# Mutating a minibinder against a DUF2442 protein

The target is a DUF2442 domain-containing protein from Bacillota.

Target sequence: MTGDIVRAQPLEDTILEIEYENGEVRVVNITPFLKGSLFEPLKNDSFFRKVFVNEETGTITWPNGADLCPDVLYMHSVPVSYTQKTGRVHRSSSKTGRVQP

Starting binder sequence: SKLSKAHRRFLRRLMARLKKGRPMAAPEYEEHRLGNVKIRVAKGTDEILDVKVYTREDALLAAKIISKVLKKKGFSDEDIQEFIDEMFEYVKSQ

Co-folded model of the target and the binder:
Amino acid sequence: MTGDIVRAQPLEDTILEIEYENGEVRVVNITPFLKGSLFEPLKNDSFFRKVFVNEETGTITWPNGADLCPDVLYMHSVPVSYTQKTGRVHRSSSKTGRVQP
Amino acid sequence: SKLSKAHRRFLRRLMARLKKGRPMAAPEYEEHRLGNVKIRVAKGTDEILDVKVYTREDALLAAKIISKVLKKKGFSDEDIQEFIDEMFEYVKSQ
Repeated sequence: MTGDIVRAQPLEDTILEIEYENGEVRVVNITPFLKGSLFEPLKNDSFFRKVFVNEETGTITWPNGADLCPDVLYMHSVPVSYTQKTGRVHRSSSKTGRVQP
Repeated sequence: SKLSKAHRRFLRRLMARLKKGRPMAAPEYEEHRLGNVKIRVAKGTDEILDVKVYTREDALLAAKIISKVLKKKGFSDEDIQEFIDEMFEYVKSQ
């Protein structure tokens, strides 16, 4: 089991950058998750960008109640693996700043 | 508490989902049935994806399924019972 999600940043398309409480940063494309009427609105970029962290549960959610599990997201994510603080999409963080299994 | 931080979060998420009555998404799941109760469980993580409990009868049936899932994930009988008690208190208060 992973820890809580503490930050979620929408990138392009349906891609999210997610930070876990241990400092690990992951990137996940949630397109495979967008099935059913509850998740259909996330295909609209304006609505997708309204993602926020539910601090009570440590999950990410949208205003309509669509909700995604940290462990499931982690399983389908890839680490942010790049040159330390530069030149990836538009972030300063990288996995090289953290020790994580 | 006796629970690891991760175990506490798992139970917190489950209780919140029970209160909201909204499913979470996963690419693959198994469906568990008992009477009129159906519960979807994510493959790989065993996250309980949807739980709707409106009546005391539903809560009893759901408790059997949830207890099995939590036991498989390594929760103790004591921690499982504490969660089940909280679920019943919530249903009772509705």

Every structure and binding outcome here is computed from models of the complex, not measured.

Step 1. Problem: The starting binder has no reliably modelled interface. What is the verdict on F10A in its first helix, A42V in its second strand and K43R in the following loop? Solution: Unfavourable; predicted binding goes down, and the starting binder remains the parent sequence. The variant also lacks a dependable placement, so no contacts explain the drop.

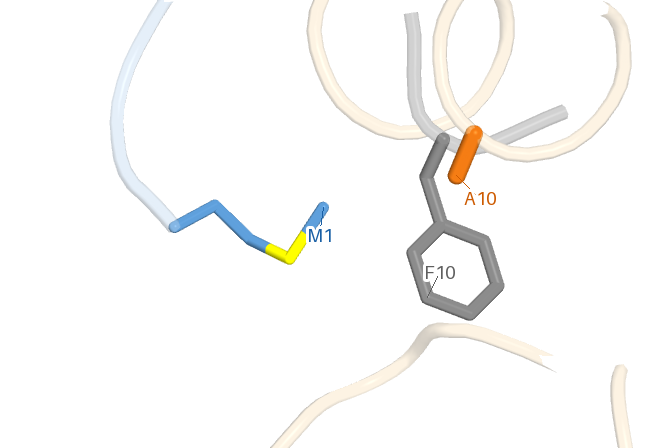
F10A near target Met1, with old side chains gray, new ones orange and target residues blue in all close-ups. In every panel, a dashed line is a polar contact in that particular model; only those that persist from model to model count as bonds in the text.

Step 2. Problem: Do A42R in the second strand and E47R in a loop, neither with established contacts, make a better or worse binder? Solution: A worse one, by prediction. The pair adds positive charge, but without a trustworthy interface the cause is unclear.

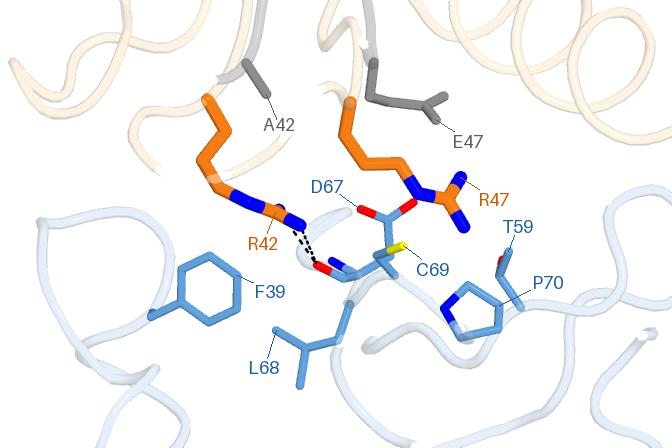
E47R and A42R near target Phe39, Thr59 and Asp67 to Pro70, with the old binder overlaid on the new placement.

Step 3. Problem: H7Q changes the first helix and A25T a loop, again with no known contacts. How does predicted affinity respond? Solution: It rises sharply, and this becomes the parent sequence. The binder now docks convincingly, with Thr25 hydrogen-bonding to the target's Phe33 backbone and resting against Lys35 and Phe39. Binder Gln7 finds no consistent partner. Threonine's hydroxyl and methyl groups plausibly suit exposed backbone beside an aromatic ring, though neither mutation is tested alone.

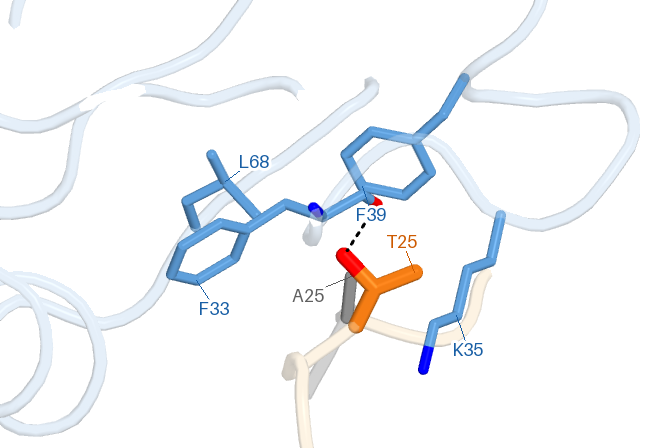
A25T with target Phe33, Lys35, Phe39 and Leu68.

Step 4. Problem: The binder's helical Arg9 forms a salt bridge with target Asp4 and touches Thr57. In its loops, Pro23 grazes target Leu38 and Phe39, while Thr45 meets target Asp71, Val72 and Met75. Would R9L, P23E and T45K leave binding unaffected? Solution: No, predicted binding drops steeply. The docking becomes uncertain, perhaps because leucine cannot keep the salt bridge, although either new loop charge could contribute.

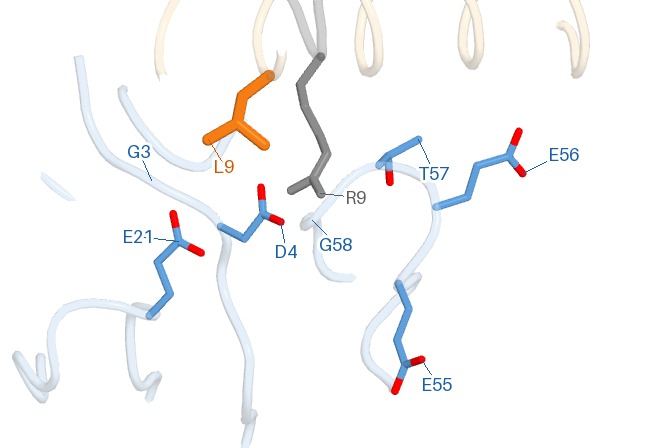
R9L with target Gly3, Asp4, Glu21 and Glu55 to Gly58.

Step 5. Problem: Binder Arg13, in the first helix, lies against target Thr57 and Thr59, and the binder's loop residue Met24 against target Asp67, Leu68 and Cys69. If we introduce R13H and M24I, does binding go down? Solution: No, predicted binding goes up, and both mutations are kept. His13 touches Thr59 and hydrogen-bonds to Asp67, while Ile24 contacts only Asp67. Binder Arg9 trades its packing against target Asp4 for contact with Pro70 and hydrogen bonds to the Thr2 and Gly3 backbone. The shorter side chains may let the helix seat better.

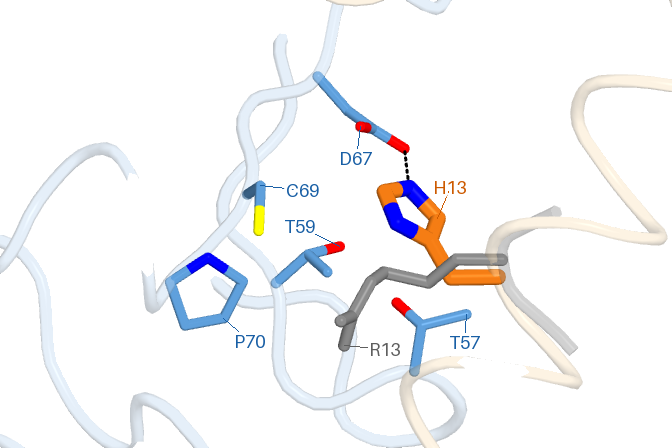
R13H with target Thr57, Thr59, Asp67, Cys69 and Pro70.

Step 6. Problem: In the binder's loop, Pro23 skims target Leu38 and Phe39, while Thr25 bonds to the target's Phe33 backbone and touches Phe39. Would P23K with T25I beat the parent sequence? Solution: Probably not; it is predicted to fall far short. No reliable interface remains. Isoleucine lacks threonine's hydrogen-bonding hydroxyl, and losing proline may also loosen the loop.

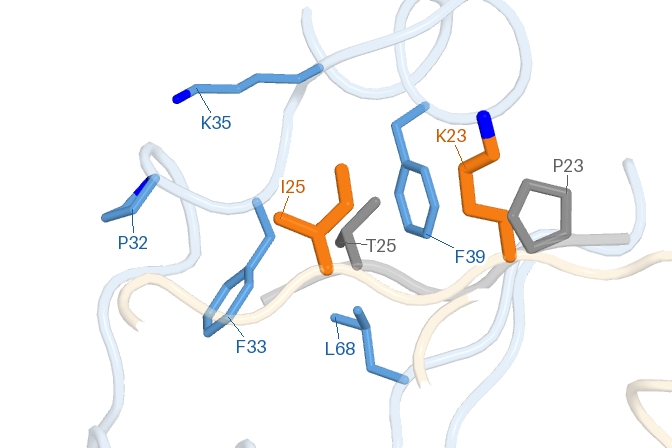
T25I and P23K with target Pro32, Phe33, Lys35, Phe39 and Leu68.

Step 7. Problem: The binder's helical Arg12 hydrogen-bonds to the target's Glu56 backbone. Binder Glu47 lies against target Cys69 and Val72, near the similarly charged Asp71. How should we judge R12Y with E47N? Solution: Very unfavourably; predicted binding falls a long way. The binder's position becomes doubtful, suggesting that lost hydrogen bonding or packing outweighs any relief from charge repulsion.

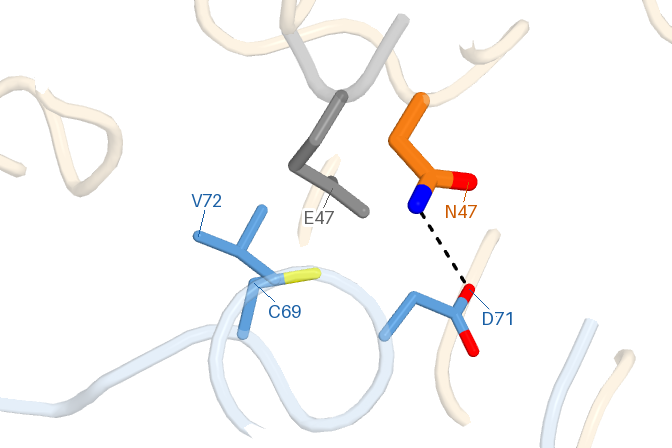
E47N with target Cys69, Asp71 and Val72.

Step 8. Problem: On the binder's first helix, Lys5 forms salt bridges with target Asp4 and Glu21, and Phe10 leans on target Met1. Is the binder better or worse with K5M and F10M? Solution: Much worse in the prediction, with no convincing docking. Methionine supplies neither lysine's charge nor phenylalanine's flat ring, and either loss could matter.

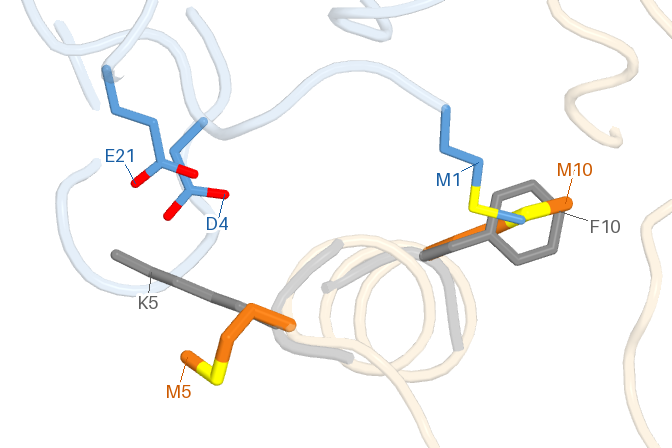
K5M and F10M overlaid on the parent's placement, with target Met1, Asp4 and Glu21.

Step 9. Problem: Binder Arg9 now bonds to the target's Thr2 and Gly3 backbone, pairs with Asp4 and Asp71, and touches Thr57 and Pro70. Binder Glu47 still meets target Cys69 and Val72. What do R9L and E47Q do to predicted affinity? Solution: It falls heavily, and the interface can no longer be trusted. Both variants carrying R9L fare badly, which suggests this acidic patch favours arginine, although R9L is never isolated.

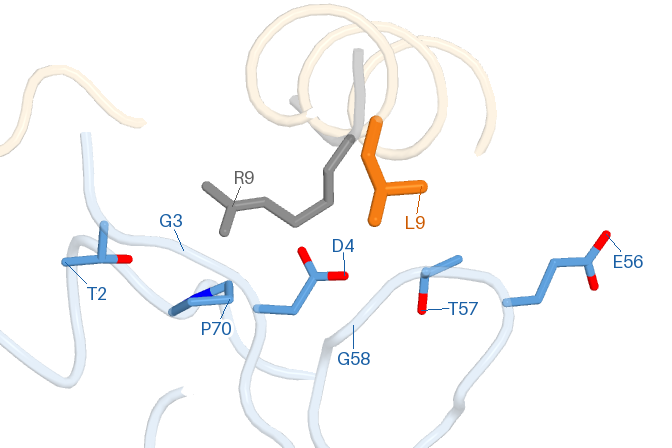
R9L overlaid on the parent's placement, with target residues including Thr2, Gly3, Asp4, Thr57 and Pro70.

Step 10. Problem: Binder His13 touches target Thr59 and bonds to Asp67, while Phe75, in a binder loop, contacts target Met1. Is binding indifferent to H13E and F75Y? Solution: No, it is predicted to weaken greatly. The model finds no dependable arrangement. Glutamate probably repels Asp67, and tyrosine's added hydroxyl may fit poorly beside Met1.

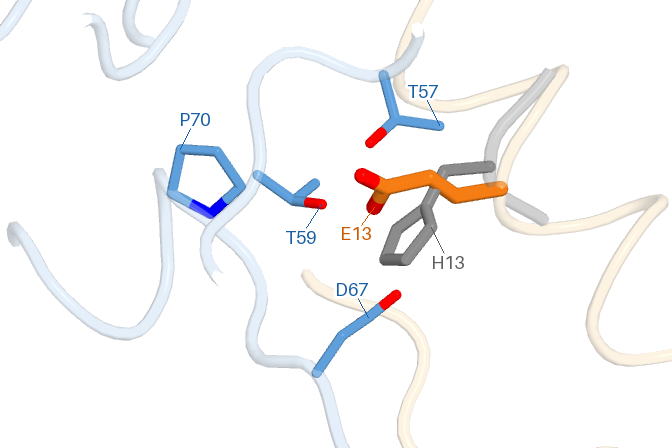
H13E overlaid on the parent's placement, with target Thr57, Thr59, Asp67 and Pro70.

Step 11. Problem: Binder Glu47 rests on target Cys69 and Val72, close to negatively charged Asp71. Does E47M alone lower binding? Solution: Yes, predicted binding drops sharply. Met47 keeps both packing partners. Elsewhere, binder Lys5 loses its salt bridge to target Glu21, and binder Arg9 loses its bond to target Gly3 while gaining packing against Asp4. Glutamate may help position the binder despite the apparent repulsion; the local contacts do not explain the result.

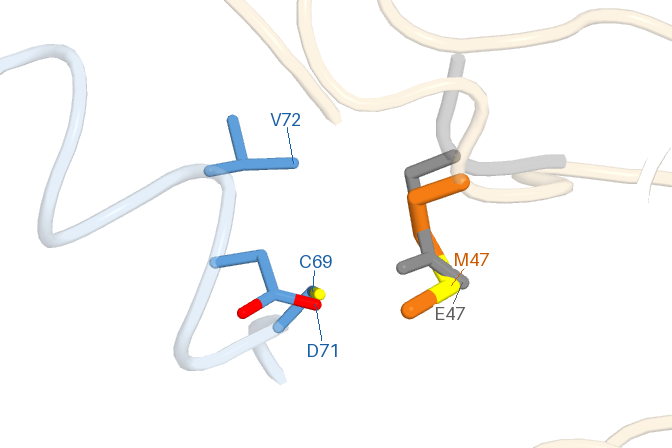
E47M with target Cys69, Asp71 and Val72.

Step 12. Problem: The binder's loop residue Ile24 touches only target Asp67. If built, would the I24V variant outperform the parent sequence? Solution: Most likely, yes; predicted binding improves, and Val24 is carried forward. It contacts both Asp67 and Cys69 on the target, although binder Arg9 loses its salt bridge to target Asp4. Valine keeps the branched shape with one carbon fewer, which may let the loop sit more snugly.

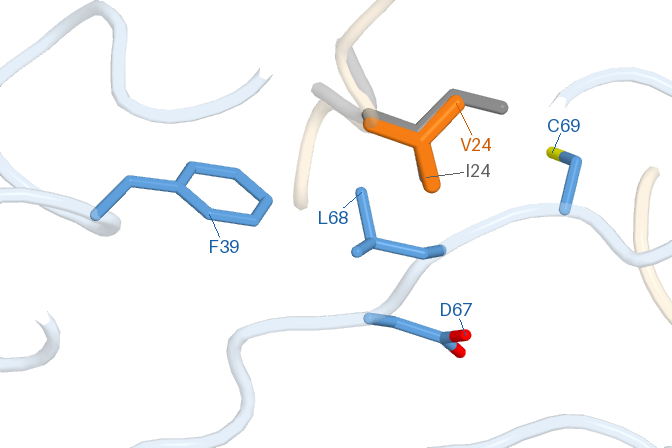
I24V with target Phe39, Asp67, Leu68 and Cys69.

Step 13. Problem: The binder's helical Ala6 touches target Met1, and the backbone of its loop residue Ala26 hydrogen-bonds to target Lys35. What verdict do A6G and A26I earn? Solution: Strongly unfavourable; predicted binding goes down and the docking turns uncertain. Glycine may destabilize the helix, while bulky isoleucine could push the loop out of position.

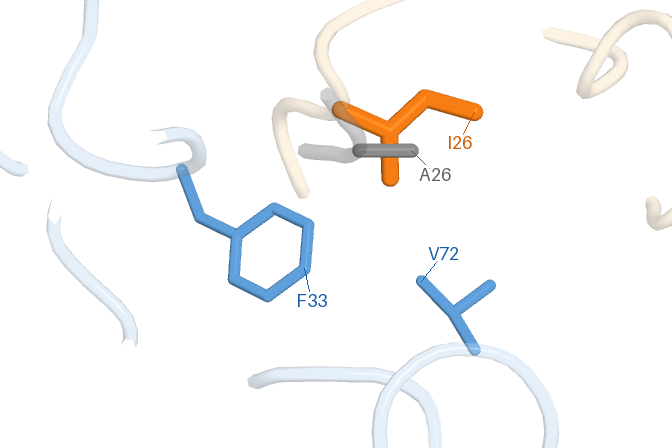
A26I with target Phe33 and Val72.

Step 14. Problem: The binder's helical Gln7 now touches target Met1. In its loops, Glu28 brushes target Lys35, and Thr45 sits against target Asp71, Val72 and Met75. Do Q7Y, E28Q and T45Q give a better or worse binder? Solution: A far worse one, the model predicts, with no reliable placement. As in step 4, a longer side chain at position 45 may not fit, but the accompanying mutations could equally be responsible.

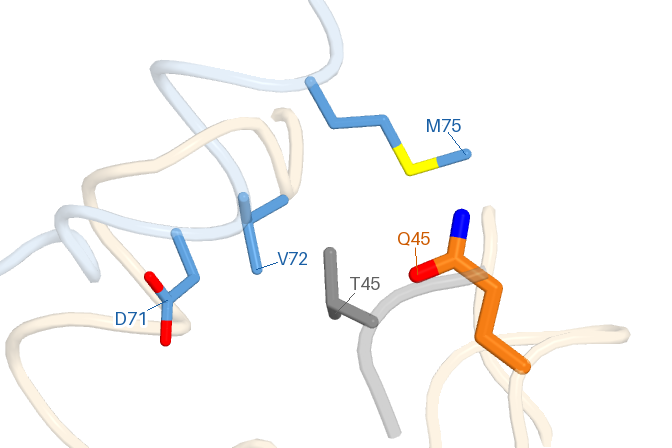
T45Q overlaid on the parent's placement, with target Asp71, Val72 and Met75.

Step 15. Problem: Gly44, in a binder loop, makes only glancing contact with target Met75. How does G44E change predicted affinity? Solution: It falls steeply, leaving no well-defined complex. The loop may need a backbone shape that glycine readily adopts, or there may be no room for a charged side chain.

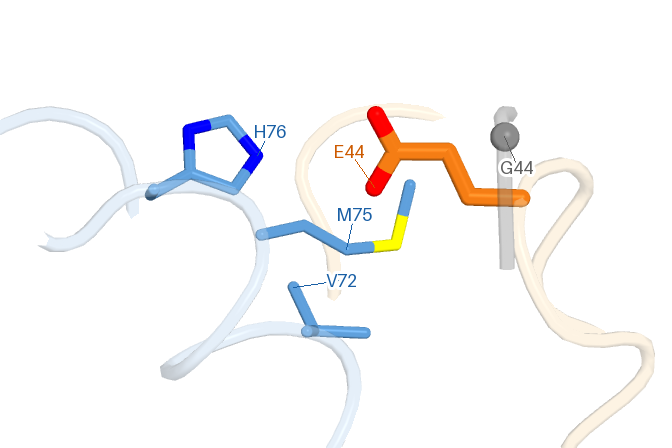
G44E with target Val72, Met75 and His76.

Step 16. Problem: Binder Arg40, in the second strand, and Asp46, in the following loop, have no lasting target contacts, while binder Lys43 just reaches target Met75. Would R40L, K43I and D46N leave binding unchanged? Solution: No, predicted binding rises, and all three are kept. Ile43 still only grazes Met75, and Leu40 and Asn46 find no steady partners, but binder Arg9 regains its salt bridge with target Asp4. The benefit may be indirect, through loop shape or overall charge, and cannot be assigned to one mutation.

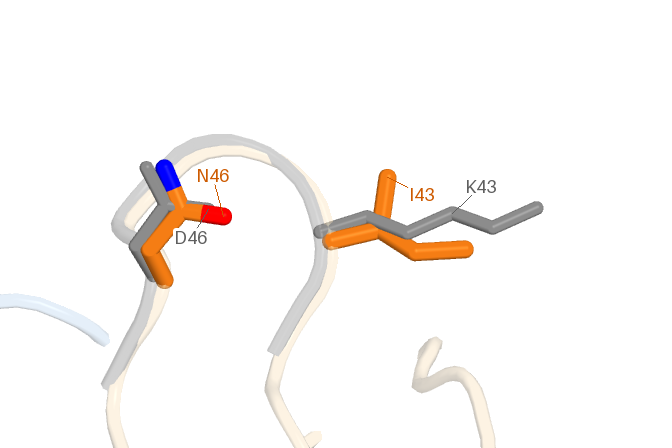
K43I and D46N, with no target residue near enough to draw.

The best design comes from step 16 and is predicted to bind far better than the start. It carries H7Q, R13H, M24V, A25T, R40L, K43I and D46N.

Final binder sequence: SKLSKAQRRFLRHLMARLKKGRPVTAPEYEEHRLGNVKILVAIGTNEILDVKVYTREDALLAAKIISKVLKKKGFSDEDIQEFIDEMFEYVKSQ

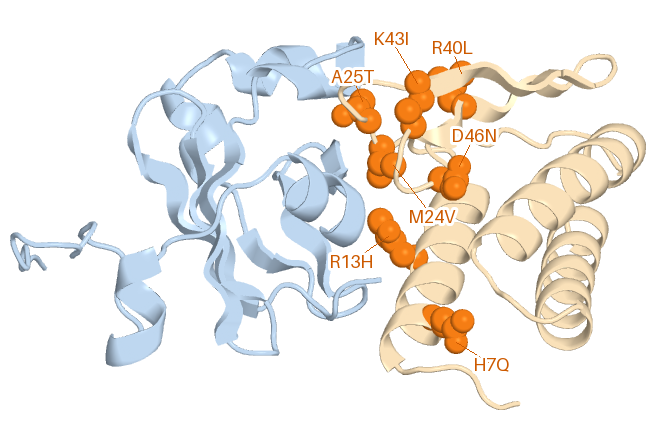
The final complex, with the target pale blue, the binder pale orange and side chains that differ from the start as orange spheres.

On the binder's first helix, the predictions favour positive charges facing the target's acids: Lys5 for Glu21, and Arg9 for Asp4, Asp71 and nearby backbone. They also favour a compact hydrogen-bonding residue, His13, beside target Asp67. Binder Ala6, Gln7, Phe10, Lys73 and Phe75 gather around target Met1.

In the binder's loops, they favour modest side chains: Val24 against target Asp67 and Cys69, Thr25 bonding to the target's Phe33 backbone, and Thr45 against target Asp71, Val72 and Met75. Binder Ala26 and Pro27 add backbone hydrogen bonds to target Lys35.

The clearest mutations to avoid are G44E and E47M, each predicted to be very costly alone. Combined mutations also caution against removing the helix's interface charges, placing an acid opposite target Asp67, or enlarging binder positions 25, 26 and 45.